# A helical minibinder against an Aspergillus Cyanovirin-N domain-containing protein

A phenylalanine offers its ring from one strand of the target, a Cyanovirin-N domain-containing protein from Aspergillus. Nearby lie glycines, which leave the backbone accessible, along with tyrosines and arginines. A 79-residue minibinder meets this surface with its third and fourth helices and the loop that follows.

Target sequence, possibly one domain of the protein: MPSLKSLILLVIPAAVAEMQIGTTTEFRECSVNPRPIFAQTCIGFNSTGSTNFTRGVGCRQYGNTLCNGNYTTSGYRSGCFENIRFLQSFGTTSGGLYCFAS

Starting binder: LPFHGISREELFRRLEEAFEQQPEPTLQDQFRALRELVQSQSEPDRRHFLEAAYVFFRMLEETGDIREAFQAFISFLLN

Co-folded model of the target and the binder:
Amino acid sequence: MPSLKSLILLVIPAAVAEMQIGTTTEFRECSVNPRPIFAQTCIGFNSTGSTNFTRGVGCRQYGNTLCNGNYTTSGYRSGCFENIRFLQSFGTTSGGLYCFAS
Amino acid sequence: LPFHGISREELFRRLEEAFEQQPEPTLQDQFRALRELVQSQSEPDRRHFLEAAYVFFRMLEETGDIREAFQAFISFLLN
């Protein structure tokens, strides 16, 4: 028989996972050692890396890895982009992306 | 959720409605000028334009900020 605690856990709704929108990597080639990235999640990156979007996105771009404070807004189609592109307005060596999936 | 099953004509209608309700007429004029440029000077990738429109409406839905959504839209078309 399931315990009372097990029954309570069954009524708790599952957490909604955000949509995967691509990958990012520390390398200039998007296919080298990629990690997944998700919509509506702060994505920290270094300027030397690259990001592959698997769908169109609108993104807030930050000059810090915490997605705090000032940002610029851009849109990207699917494809591979060098991360330095996200930092054009900031001049920092790392940054953050906060993206919305189409 | 993404826009599912929306025809191109319905998507254009929704874009026009969003911009006609915008209190800043300069944004309306900028959108119309850009649309006319895309239609008159080259054959834009229809899929590319539709993807840009989906980005616009997703950003608008999530942020409630039509200026930010329009910036993403324009940037998408230029990237």

All structures and outcomes here come from computation, and none from experiment. Each candidate is built on the running best and compared with it. Target residues are labelled as such, and all others belong to the binder.

## F76W and N79D

F76, in helix 4, rests against target G56, G75, Y76 and R77. N79, in the terminal loop, contacts target Y76 and hydrogen-bonds to target R85 and the backbone of target G75.

This candidate's predicted affinity sinks far below the running best, and no reliable binding arrangement emerges. The larger ring may fit poorly, or aspartate may miss the amide's ability to donate hydrogen bonds. The pairing leaves both possibilities open.

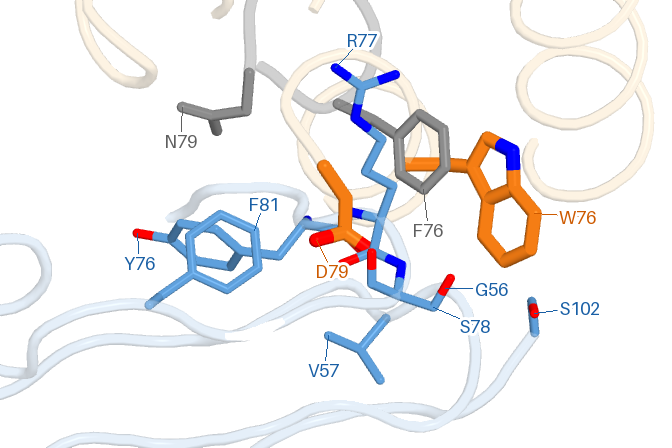
F76W and N79D near target G56, Y76 and R77, with old side chains gray, new ones orange and target residues blue. Each close-up shows one of several predicted models, with close polar atoms joined by dashes; the description keeps to bonds found in a majority of the models.

## N79Q

This swap keeps the amide that bonds to target G75 and R85 but lengthens its tether by one carbon.

With N79Q present, the binder's hold is predicted to loosen sharply, and its placement becomes uncertain. Reach seems to matter as well as chemistry: glutamine may overshoot the partners that asparagine meets.

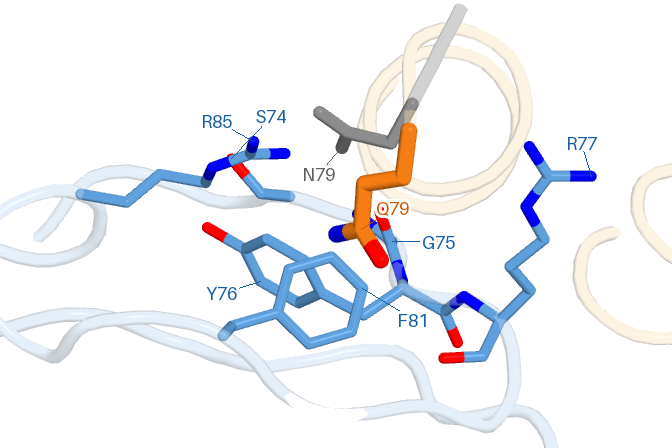
N79Q beside target G75, Y76 and R85.

## P2D and S75G

P2, in a loop, only grazes target S102. S75, in helix 4, touches target S74 and hydrogen-bonds to the backbone of target G75.

The candidate performs better in the model and becomes the running best. D2 has no lasting contact, and G75 merely brushes the target. However, F76 gains a backbone-to-backbone hydrogen bond with target G75, N79 bonds to target S74, and R58 reaches target S102. Removing a side chain plausibly lets the backbones approach, although neither swap is tested alone.

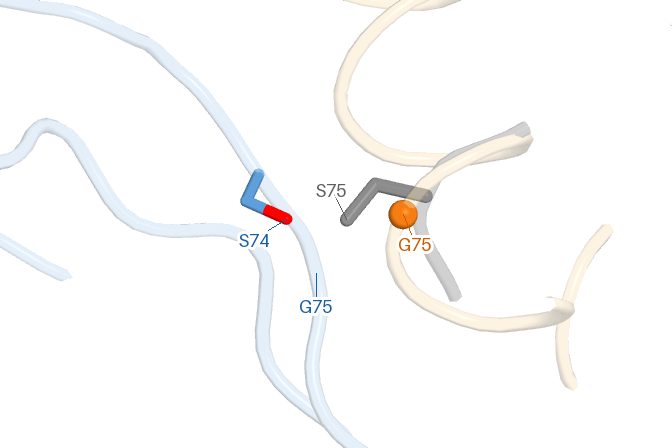
S75G opposite target S74 and G75.

## E62M and G75I

E62, in helix 3, lies against target F100, while G75 skims target S74 and G75.

The pair is predicted to be strongly affinity-reducing, and the complex has no dependable model. A branched isoleucine could obstruct the close approach that glycine allows, though the loss of glutamate may also contribute.

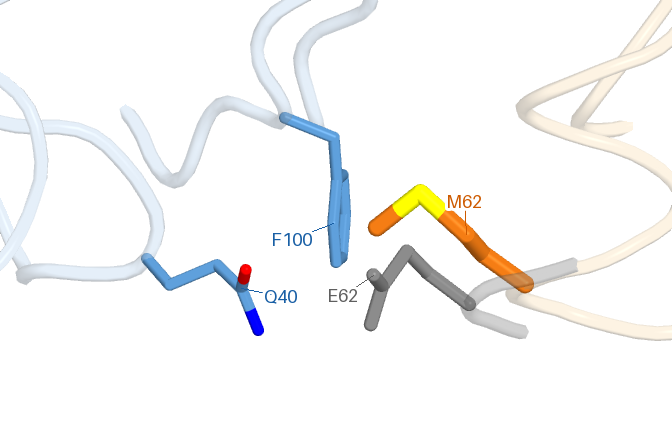
E62M near target Q40 and F100.

## F76W and N79E

F76 now has its backbone bond to target G75 as well as its ring contacts. N79 links target S74, G75 and R85.

Predicted affinity falls far below the running best, with no settled orientation. Glutamate might seem a natural partner for target R85, but it adds length and removes the amide donor. Tryptophan again prevents a clean attribution.

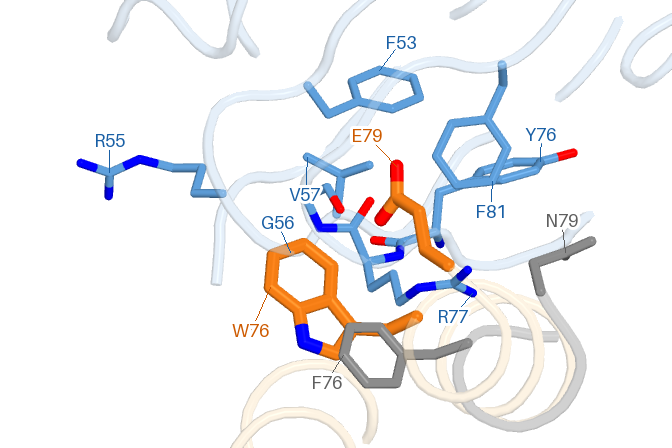
N79E and F76W near target G56, Y76 and R77.

## Q71F

Q71, in helix 4, leans on target T73.

Given Q71F, the hold is expected to weaken greatly, and the binder finds no convincing position. One modest contact does not explain so large an effect. Possibly a rigid ring cannot adapt to this polar edge as glutamine does.

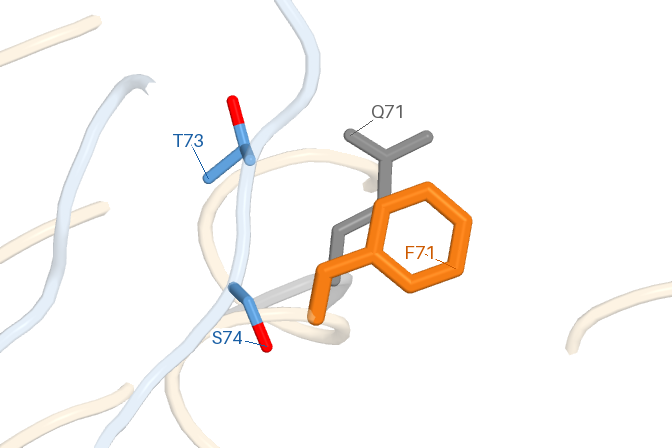
Q71F beside target T73 and S74.

## Y54R

Y54, in helix 3, makes only glancing contact with target S102.

The variant outperforms the running best in the prediction and replaces it. R54 sits near target R55, a pairing of like charges that would ordinarily be unfavorable. Elsewhere, E68 gains a hydrogen bond to target Y71. A small shift in seating might be responsible, but the local contacts do not account for the gain.

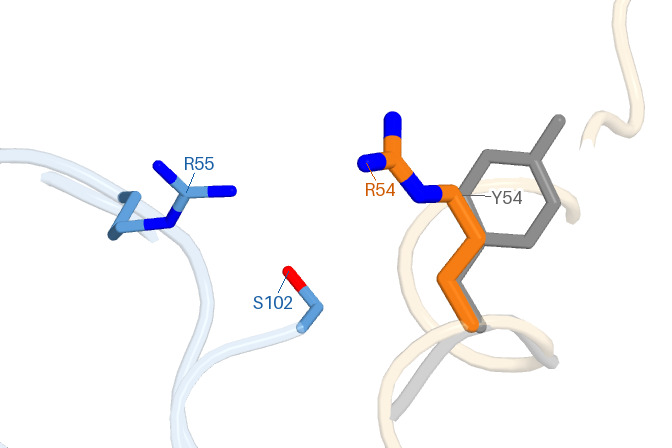
Y54R near target R55 and S102.

## N79Y

Besides its bonds to target S74, G75 and R85, N79 here touches target Y76 and F81, and its backbone bonds to target R77.

The computed effect is affinity-reducing. Y79 keeps the backbone bond and rests on target R85, but the side-chain hydrogen bonds vanish. Since tyrosine is accommodated where glutamine is not, size alone is an unlikely explanation. Asparagine's particular bonding geometry seems to be what counts.

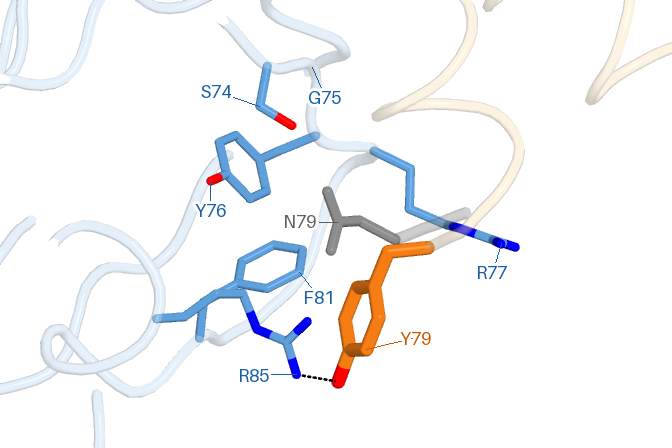
N79Y among target S74, G75, F81 and R85.

## E68W

E68, in helix 4, forms a salt bridge with target R60 and hydrogen-bonds to target Y71 and T73.

The variant's affinity probably drops far below the running best, and no trustworthy complex results. An indole cannot replace a carboxylate that both balances arginine's charge and accepts bonds from hydroxyl groups, which likely explains the loss.

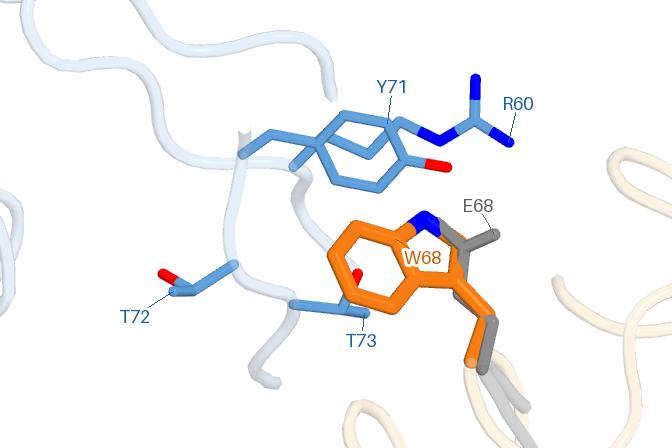
E68W facing target R60, Y71 and T73.

## I6L and H48T

I6 lies in a loop with no regular target contact. H48, in helix 3, rests on target R77.

With both swaps, the hold is predicted to tighten, and this candidate becomes the running best. L6 remains uninvolved, and T48 scarcely reaches target R77. That arginine now bonds to the backbones of F76 and L77 instead of N79. E62 regains a starting hydrogen bond to target Q40, while N79 leaves target F81. The smaller threonine may free the arginine to settle, though I6L could contribute.

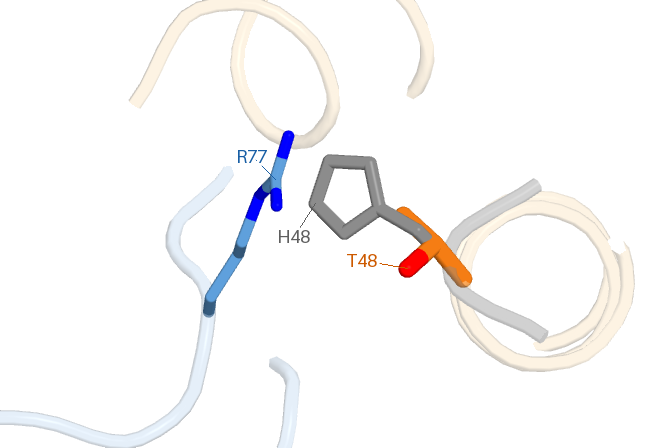
H48T beside target R77.

## T48D and G75S

T48 lightly touches target R77, and G75 does the same with target S74 and G75.

The modelled candidate performs worse than the running best. D48 makes a salt bridge with target R77, S75 recovers its original contacts, and helix 3 adds some packing. Yet F76 loses target G56 and its backbone bond to target G75, and N79 loses target S74. Both bonds arrived with glycine, which suggests that serine acts as a spacer, although the swaps remain entangled.

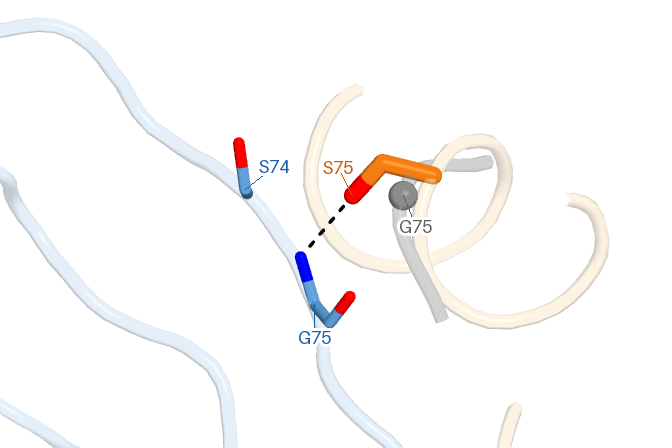
G75S opposite target S74 and G75.

## T63I and F76W

T63, in helix 3, contacts target F100. F76 spans target G56, G75, Y76 and R77, with backbone bonds to G75 and R77 of the target.

The prediction marks this pair as strongly affinity-reducing. Both new residues keep their predecessors' contacts, and other contacts form with target S102 and F81. However, V55 leaves target G56 and V57, and R58 leaves target F100. Extra bulk at either position may displace helix 3.

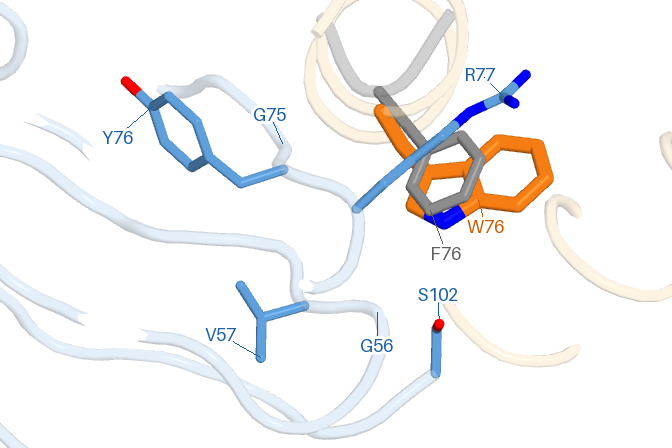
F76W among target G56, G75, Y76 and R77.

## R58K and M59F

In helix 3, R58 lies on target F100 and hydrogen-bonds to the backbone of target A101. M59 covers target G58 and F100.

Predicted affinity stays about level, and the running best is retained. K58 touches target F100, A101 and S102 but lacks the hydrogen bond. F59 extends its packing to target C59 and T73. Wider coverage may offset the lost bond, or both swaps may simply be tolerated.

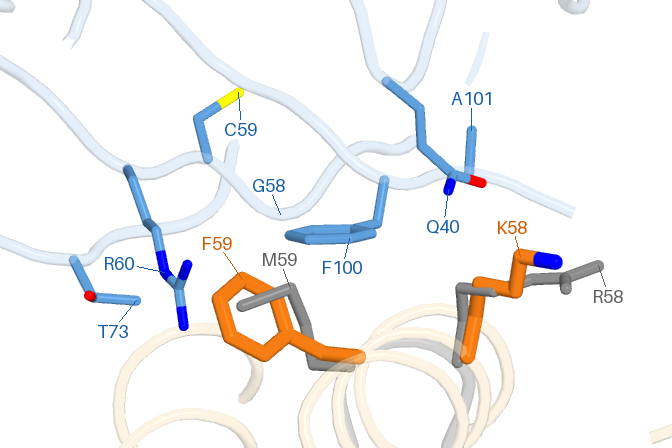
M59F and R58K near target G58, T73, F100 and A101.

## A72G and L77H

Both positions lie in helix 4. A72 brushes target G58 and the stretch from target T73 to G75, while L77 bonds to target R77 through its backbone.

With these swaps, the hold is expected to loosen greatly. H77 keeps the bond, G72 loses target G58, and R58 slips off target F100. These changes hardly explain the size of the drop. Glycine may destabilize the helix, or histidine may disturb the binder's own packing.

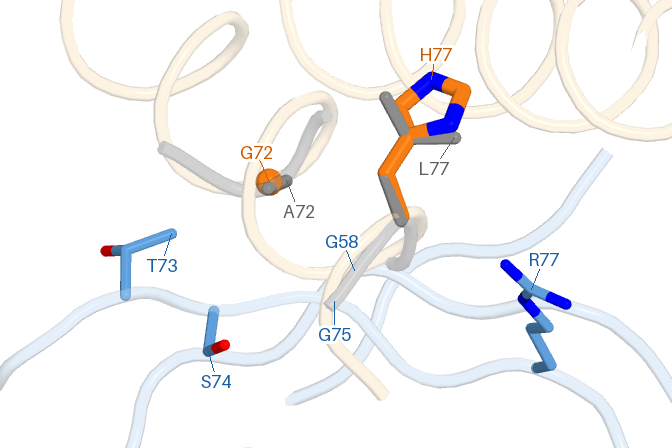
A72G and L77H near target T73, S74, G75 and R77.

## N79Q on the current running best

N79 now bonds to target S74 as well as target G75 and R85, and still touches target Y76.

The variant performs far worse in the model, again without a credible placement. Seeing this in two backgrounds supports the inference that the amide needs asparagine's shorter reach.

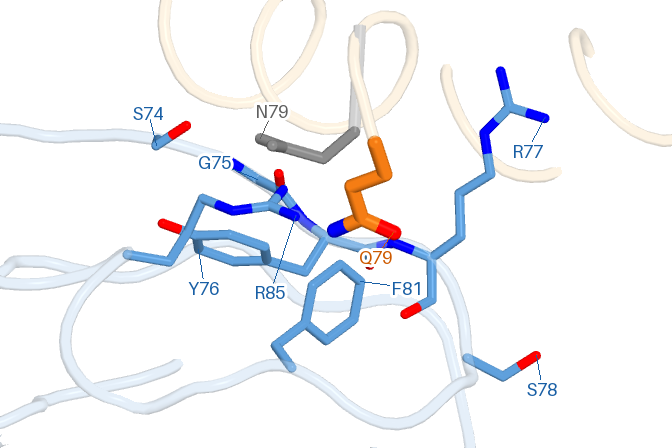
N79Q near target S74, G75, Y76 and R85.

## V55M and E62Q

V55, in helix 3, sits on target G56 and V57. E62 contacts target F100 and hydrogen-bonds to target Q40.

These swaps are computed to be affinity-reducing. M55 keeps target V57 but trades target G56 for target G58 and S102. Q62 loses the hydrogen bond, and R58 loses target F100. Methionine may fit less neatly than valine, or the neutral amide may be a poorer acceptor than the carboxylate.

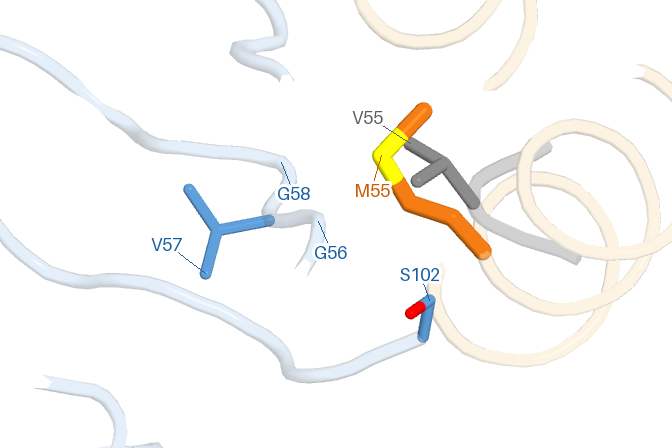
V55M near target G56, V57, G58 and S102.

## V55N and E62N

The same positions change, with V55 starting on target G56 and V57, and E62 on target Q40 and F100.

This candidate's affinity probably sinks far below the running best. N55 hydrogen-bonds to the backbones of target V57 and G58 and touches target S102. N62 loses target Q40, and R58 again leaves target F100. The new bonds may not repay the cost of burying an amide, but the shortened side chain at 62 could matter too.

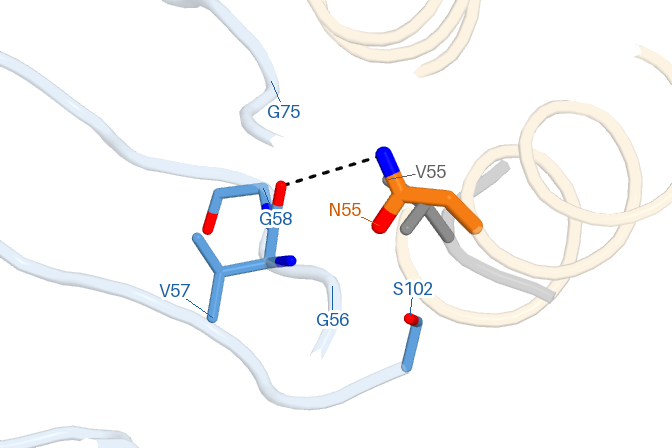
V55N near target V57, G58 and S102.

## What this target wants

The best design carries P2D, I6L, H48T, Y54R and S75G. It is predicted to bind far better than the start, with a confidently modelled interface in which R54 rests on target S102.

Final binder: LDFHGLSREELFRRLEEAFEQQPEPTLQDQFRALRELVQSQSEPDRRTFLEAARVFFRMLEETGDIREAFQAFIGFLLN

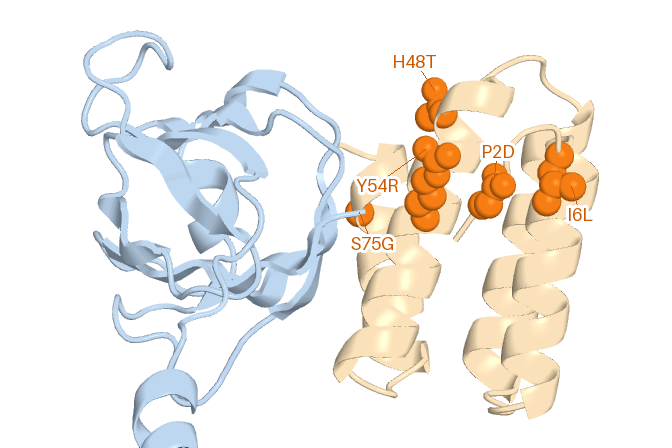
The final complex, with the target pale blue, the binder pale orange and side chains that differ from the start as orange spheres.

Along helix 3, the predictions favor compact, nonpolar V55 over target G56 and V57, with R58, M59, E62 and T63 gathered around target F100. Lysine at 58 and phenylalanine at 59 are tolerated together.

From helix 4 onward, they favor a carboxylate at 68 for target R60, Y71 and T73, glutamine over an aromatic ring at 71, and phenylalanine at 76. Position 79 is best served by asparagine's short amide, bridging target S74, G75 and R85. Glycine at 75 and threonine at 48 appear to make room for backbone hydrogen bonds, though each arrives with another swap.

The predictions argue against replacing N79, E68 or Q71 with the residues tried. Evidence from paired swaps also discourages bulk at 75, tryptophan at 76, giving up V55 and E62, and combining A72G with L77H. Overall, they favor a close approach to the target's backbone and precisely placed polar groups over larger side chains.